A tyrosine on an exposed strand is the landmark of this site on an IPExxxVDY family protein from a Flavobacteriales bacterium. The binder is a nanobody, numbered sequentially along its chain. All structures and outcomes here come from modelling, and none has been checked by experiment.

Target: MKKTLFLDDIGLPEIKVLAINSHAKAYKLCWNINKELKLNFQKSEYKEITTQQKFLQYKHYNNDEVEYNIIANRSQRGYFIPDQKGVNYFLIINKKKTEYQKKEIIEKLRGNKEILYVSEIEIKKSTYIERFINDTKN

Starting nanobody: QVQLVESGGGLVQPGRSLRLSCAASGYTFSNYVMAWYRQAPGKQRELVASIFNNYPPNYADSVKGRFTISRDNGKNTVYLQMNSLKPEDTAVYYCNVVLDDYWGQGTQVTVSS

The two are predicted to dock like this:
Amino acid sequence: MKKTLFLDDIGLPEIKVLAINSHAKAYKLCWNINKELKLNFQKSEYKEITTQQKFLQYKHYNNDEVEYNIIANRSQRGYFIPDQKGVNYFLIINKKKTEYQKKEIIEKLRGNKEILYVSEIEIKKSTYIERFINDTKN
Amino acid sequence: QVQLVESGGGLVQPGRSLRLSCAASGYTFSNYVMAWYRQAPGKQRELVASIFNNYPPNYADSVKGRFTISRDNGKNTVYLQMNSLKPEDTAVYYCNVVLDDYWGQGTQVTVSS
Repeated sequence: MKKTLFLDDIGLPEIKVLAINSHAKAYKLCWNINKELKLNFQKSEYKEITTQQKFLQYKHYNNDEVEYNIIANRSQRGYFIPDQKGVNYFLIINKKKTEYQKKEIIEKLRGNKEILYVSEIEIKKSTYIERFINDTKN
Repeated sequence: QVQLVESGGGLVQPGRSLRLSCAASGYTFSNYVMAWYRQAPGKQRELVASIFNNYPPNYADSVKGRFTISRDNGKNTVYLQMNSLKPEDTAVYYCNVVLDDYWGQGTQVTVSS
């Protein structure tokens, strides 16, 4: 069986993951975030390599590289992160950010009326960590 | 069958404190975002505070520094400690399980001279 990555096994990309709870559908959530953060999330699709499960995804690029991903946690066939079923969406920050920059992003998200909860979550111990870092380009 | 029961509301003078409780049955809180909302007459329901697992809570700006959300997983209960109450805090307060959109019946808080 092919495992792609574990944080402890290789030098890690500096990613951070925010848990976001919202009743809004992904397109509305992303439209609001685009407006408030002055971003351009565009619809994509995450396909999990092993299971071929598909999840709604939106990507924001900076200089032709993915800077942010938003991925819906629930699909027709299951969860993106099955041990965190209570989370609606994950925002993956694919570029290194200072603690100040990260705090600013979180505070702007908390100001959005469609966002009911947002916090950074710990990912180093997640069984599903490879899903946060695997194939997030394109 | 999820049931949420709010309690702890009442009539209090400005500057006083109340502690609201939300007891759940039918599931365990630990993996869900729990939230308190409030609705004043003629106004839309607004988010007051939310909590997920052991991560930092979120608060509305109007209550930050005065209200504290917490939970006791052993009692399957979430709390809202409301300090320095103001007349503007008068509302029916509701407990909510965000993912599944379960609501309690609400508890009235009235802050008045």

That tyrosine is target Y117. Initially the binder's CDR2 lies along its strand, while CDR1 and CDR3 meet the target loop around G86.

The first step is D100E in CDR3, where the aspartate has no steady partner. The variant is predicted to bind much more tightly and becomes the running best. E100 forms a salt bridge with target R74, probably thanks to its extra methylene, and binder L99 gains contact with target N21 and R74.

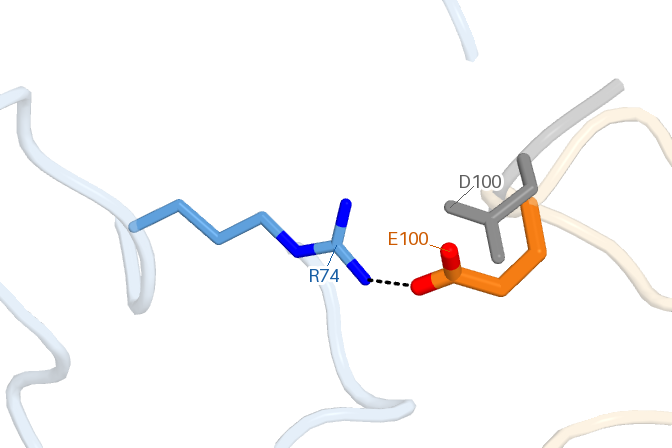
D100E near target R74, with the old side chain gray, the new one orange and target residues blue. These views use one predicted model apiece and draw its polar contacts as dashes; the description keeps to bonds found in a majority of the models.

S50V+F52Y changes CDR2. S50 hydrogen-bonds to the target's L116 backbone and touches Y117, while F52 rests against target V87, Y117 and I121. The pair is predicted to destabilize the complex severely. No reliable pose emerges; either removing serine's hydroxyl or adding one in a hydrophobic spot could be responsible.

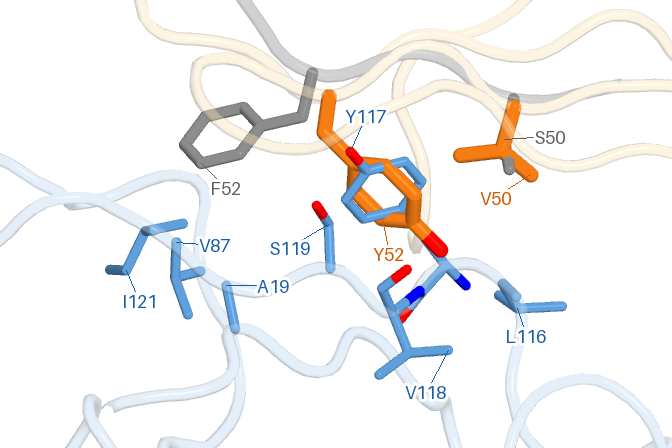
S50V+F52Y overlaid on the earlier pose, near target V87, L116, Y117 and I121.

I51V+E100N alters an isoleucine that grazes target Y117 and the glutamate paired with target R74. Predicted binding is far weaker. The model cannot place the binder with confidence, plausibly because the charge is gone, although I51V may contribute.

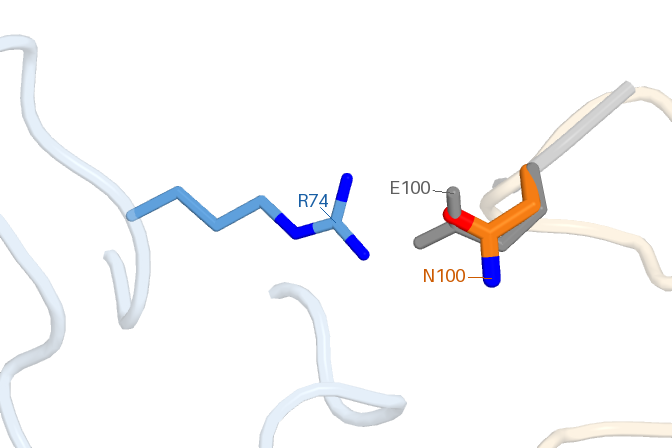
E100N overlaid on the earlier pose, beside target R74.

In CDR1, N31K replaces a residue whose backbone hydrogen-bonds to that of target G86. This variant is predicted to bind much more weakly. The backbone bond survives, but L99 and E100 both lose target R74, suggesting that the long, positive side chain disturbs how CDR3 sits.

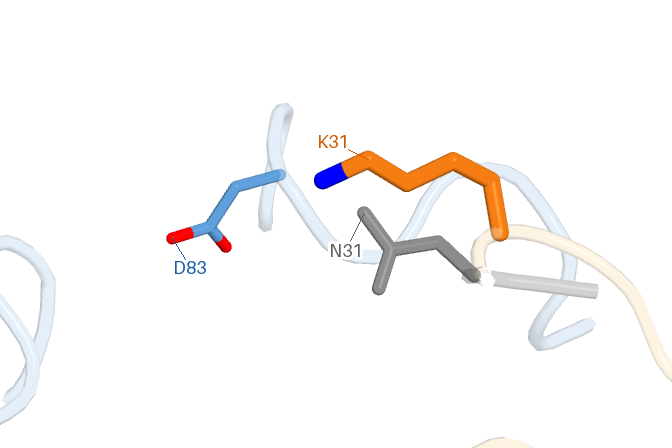
N31K beside target D83.

L99V shortens a CDR3 leucine that touches target N21, R74 and N88. The substitution is predicted to destabilize the complex. V99 meets target G86 instead, and the E100 salt bridge disappears, which may explain the cost.

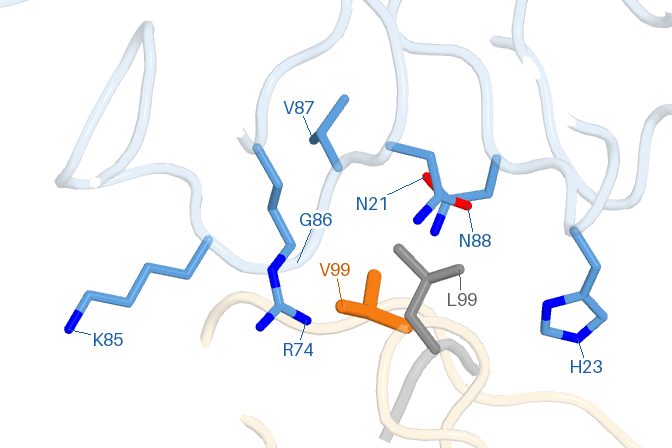
L99V among target N21, R74, G86 and N88.

Y32P+L99F changes the same leucine along with a CDR1 tyrosine lying against target K85 and G86. Much weaker binding is predicted. The binder adopts a different pose, with F99 against target L5, L7, I10, I129, E130 and I133, and P32 just brushing E130. These new hydrophobic contacts apparently cannot replace the original fit, and neither substitution can be blamed alone.

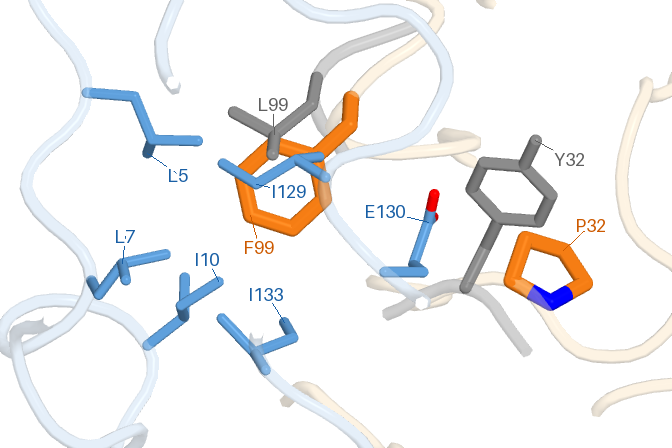
Y32P+L99F near target L5, L7, I10, I129, E130 and I133, with the old binder laid onto the new pose.

Y55N removes a CDR2 ring that covers target I121 and hydrogen-bonds to the backbone of E122. The complex is predicted to be strongly destabilized. Its pose becomes uncertain, probably because asparagine is too short and polar to do both jobs.

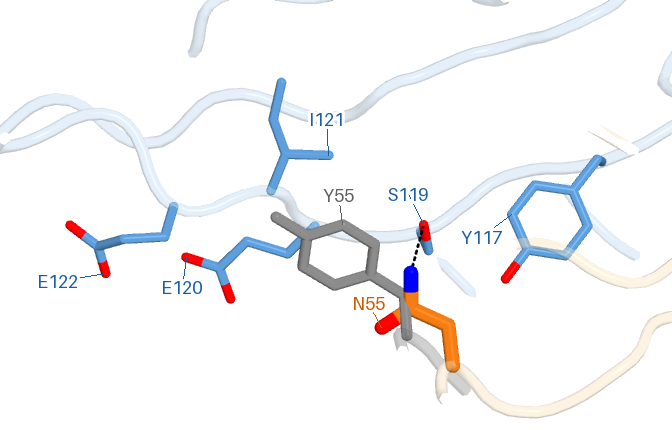
Y55N near target I121 and E122.

Next comes N58V, where the asparagine touches target R110 and Y117 and hydrogen-bonds to the V118 backbone. The prediction is far weaker binding. No dependable pose is found, consistent with valine lacking an amide to pair with the strand edge.

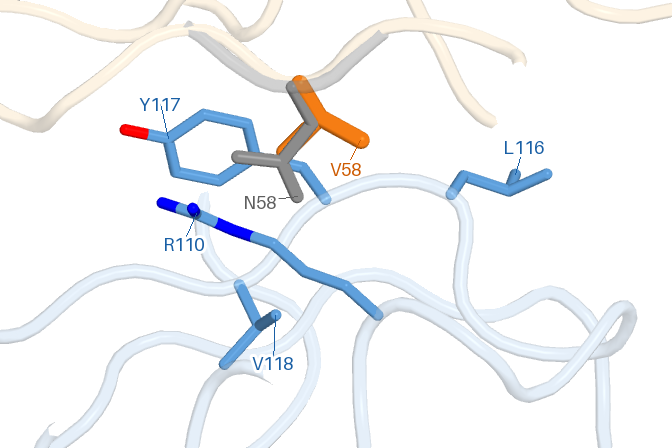
N58V overlaid on the earlier pose, near target R110, Y117 and V118.

N31G returns to the residue bonded through its backbone to target G86. Predicted stability is essentially unchanged, and the running best keeps N31. Glycine preserves the bond, though L99 loses contact with target R74. The asparagine side chain seems dispensable here, even though lysine is poorly tolerated.

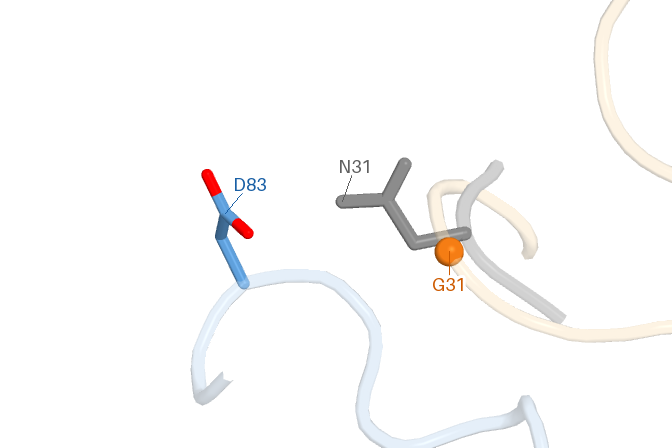
N31G beside target D83.

V33A trims a CDR1 valine that sits against target N21 and Y117. This is predicted to destabilize the complex greatly. The model settles on no clear pose, perhaps because losing two methyl groups leaves a gap beside the tyrosine.

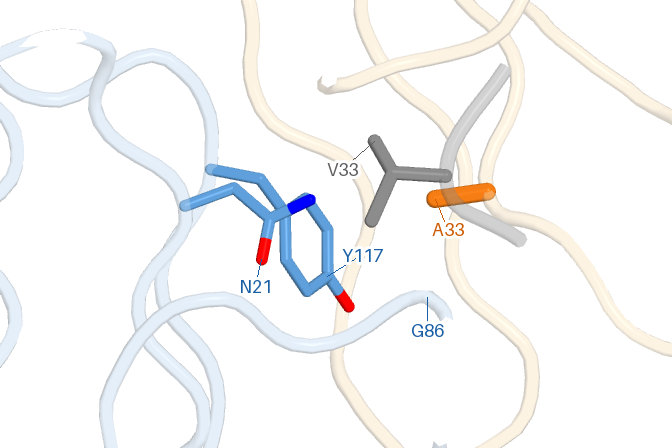
V33A overlaid on the earlier pose, near target N21 and Y117.

F52L exchanges the ring touching target V87, Y117 and I121 for an aliphatic side chain. The variant is predicted to bind more tightly, making it the running best. L52 retains only Y117, while binder N31 gains a hydrogen bond to the target's D83 backbone. The smaller residue may let the neighboring loops settle more closely.

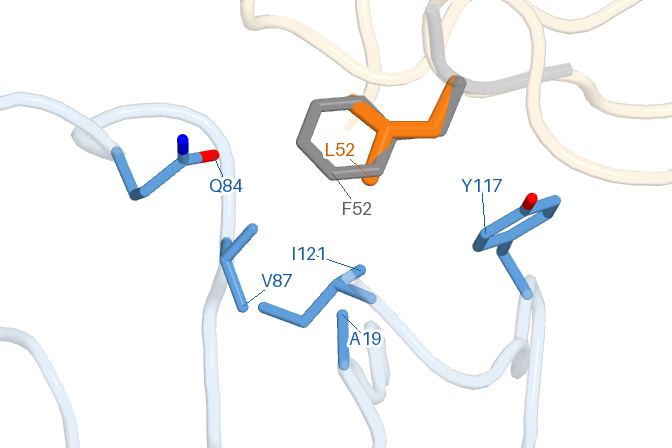
F52L among target V87, Y117 and I121.

L52I swaps that leucine, resting on target Y117, for its isomer. A large loss of stability is predicted. With no trustworthy pose the reason is unclear, but branching next to the backbone, which both leucine and phenylalanine avoid, may crowd this position.

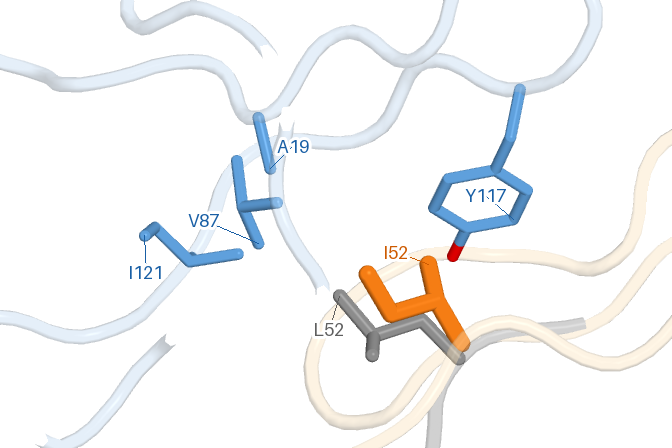
L52I overlaid on the earlier pose, near target V87, Y117 and I121.

P57L+N58E changes a proline that lightly contacts target R110 and Y117, plus the asparagine bonded to the target's V118 backbone. The pair is predicted to bind far more weakly. The binder's placement becomes unreliable. Despite the nearby arginine, glutamate may fail because it cannot donate a side-chain hydrogen bond, or losing proline may loosen the loop.

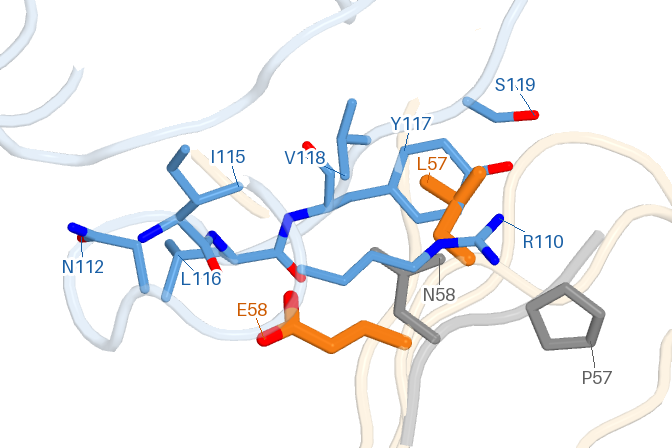
P57L+N58E overlaid on the earlier pose, near target R110, Y117 and V118.

L99K puts a charge where leucine now touches target N21, R74, V87 and N88. It is predicted to destabilize the complex sharply. K99 hydrogen-bonds to target Y79 and the K85 backbone and touches G86, but the E100 salt bridge is lost. A positive charge near target R74 may cost more than the new bonds provide.

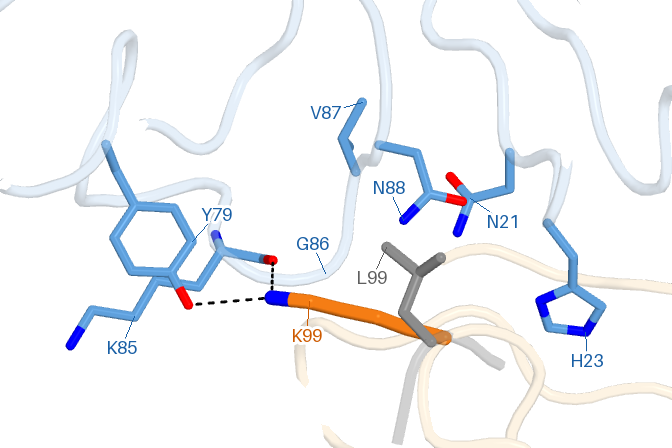
L99K among target Y79, K85 and G86.

P56A+L99S replaces that same leucine and a CDR2 proline whose backbone hydrogen-bonds to target Y117. Together they are predicted to stabilize the complex, and both enter the running best. A56 keeps the backbone bond, and S99 touches target G86. Since V99 also touched G86 yet fared worse, the contacts do not explain the gain, and the credit cannot be divided.

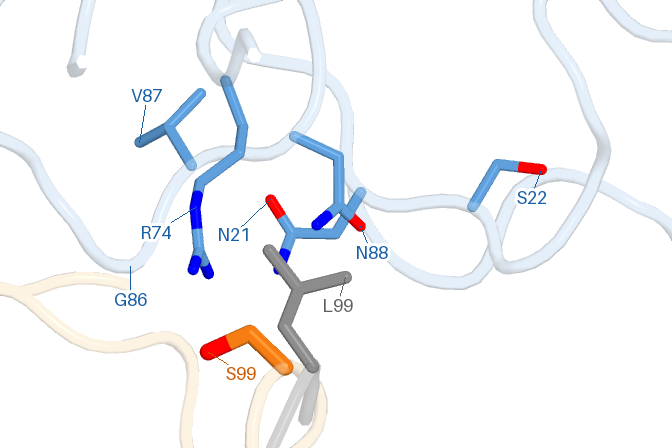
L99S near target N21, R74, G86 and N88.

S50V+A56S alters the serine that bonds to the target's L116 backbone and touches Y117, along with the alanine bonded to Y117. Binding is predicted to be much weaker. No convincing pose remains. Both variants containing S50V fare badly, which points to the lost hydroxyl without isolating it.

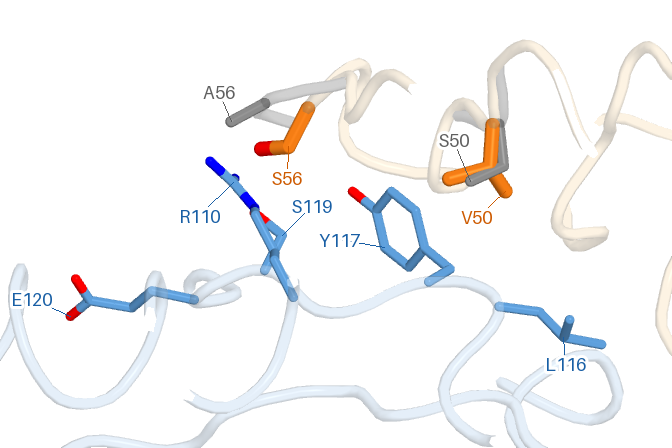
S50V+A56S overlaid on the earlier pose, near target L116 and Y117.

The best design overall carries F52L+P56A+L99S+D100E. It is predicted to bind much more tightly than the start, with a confidently modelled interface.

Final nanobody: QVQLVESGGGLVQPGRSLRLSCAASGYTFSNYVMAWYRQAPGKQRELVASILNNYAPNYADSVKGRFTISRDNGKNTVYLQMNSLKPEDTAVYYCNVVSEDYWGQGTQVTVSS

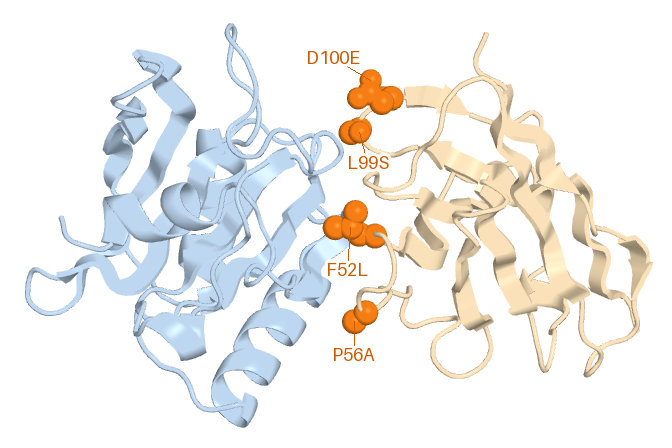
The final complex, with the target pale blue, the binder pale orange and side chains that differ from the start as orange spheres.

The predictions favor a binder that surrounds target Y117 and hydrogen-bonds to the backbone along its strand. That means valine at binder position 33, leucine at 52 in preference to phenylalanine or isoleucine, and the polar side chains of S50 and N58. Binder Y55 supplies both a ring for target I121 and a bond to E122.

At the target's G86 loop, binder position 31 works largely through its backbone and accepts asparagine or glycine, with Y32 alongside. Serine at 99 is favored in combination with alanine at 56. Glutamate at 100 is preferred to aspartate, although its salt bridge to target R74 is not among the final model's steady contacts. The predictions argue against lysine at 31 or 99, shrinking 33 or 55, and replacing the hydrogen-bonding side chains along the strand with valine.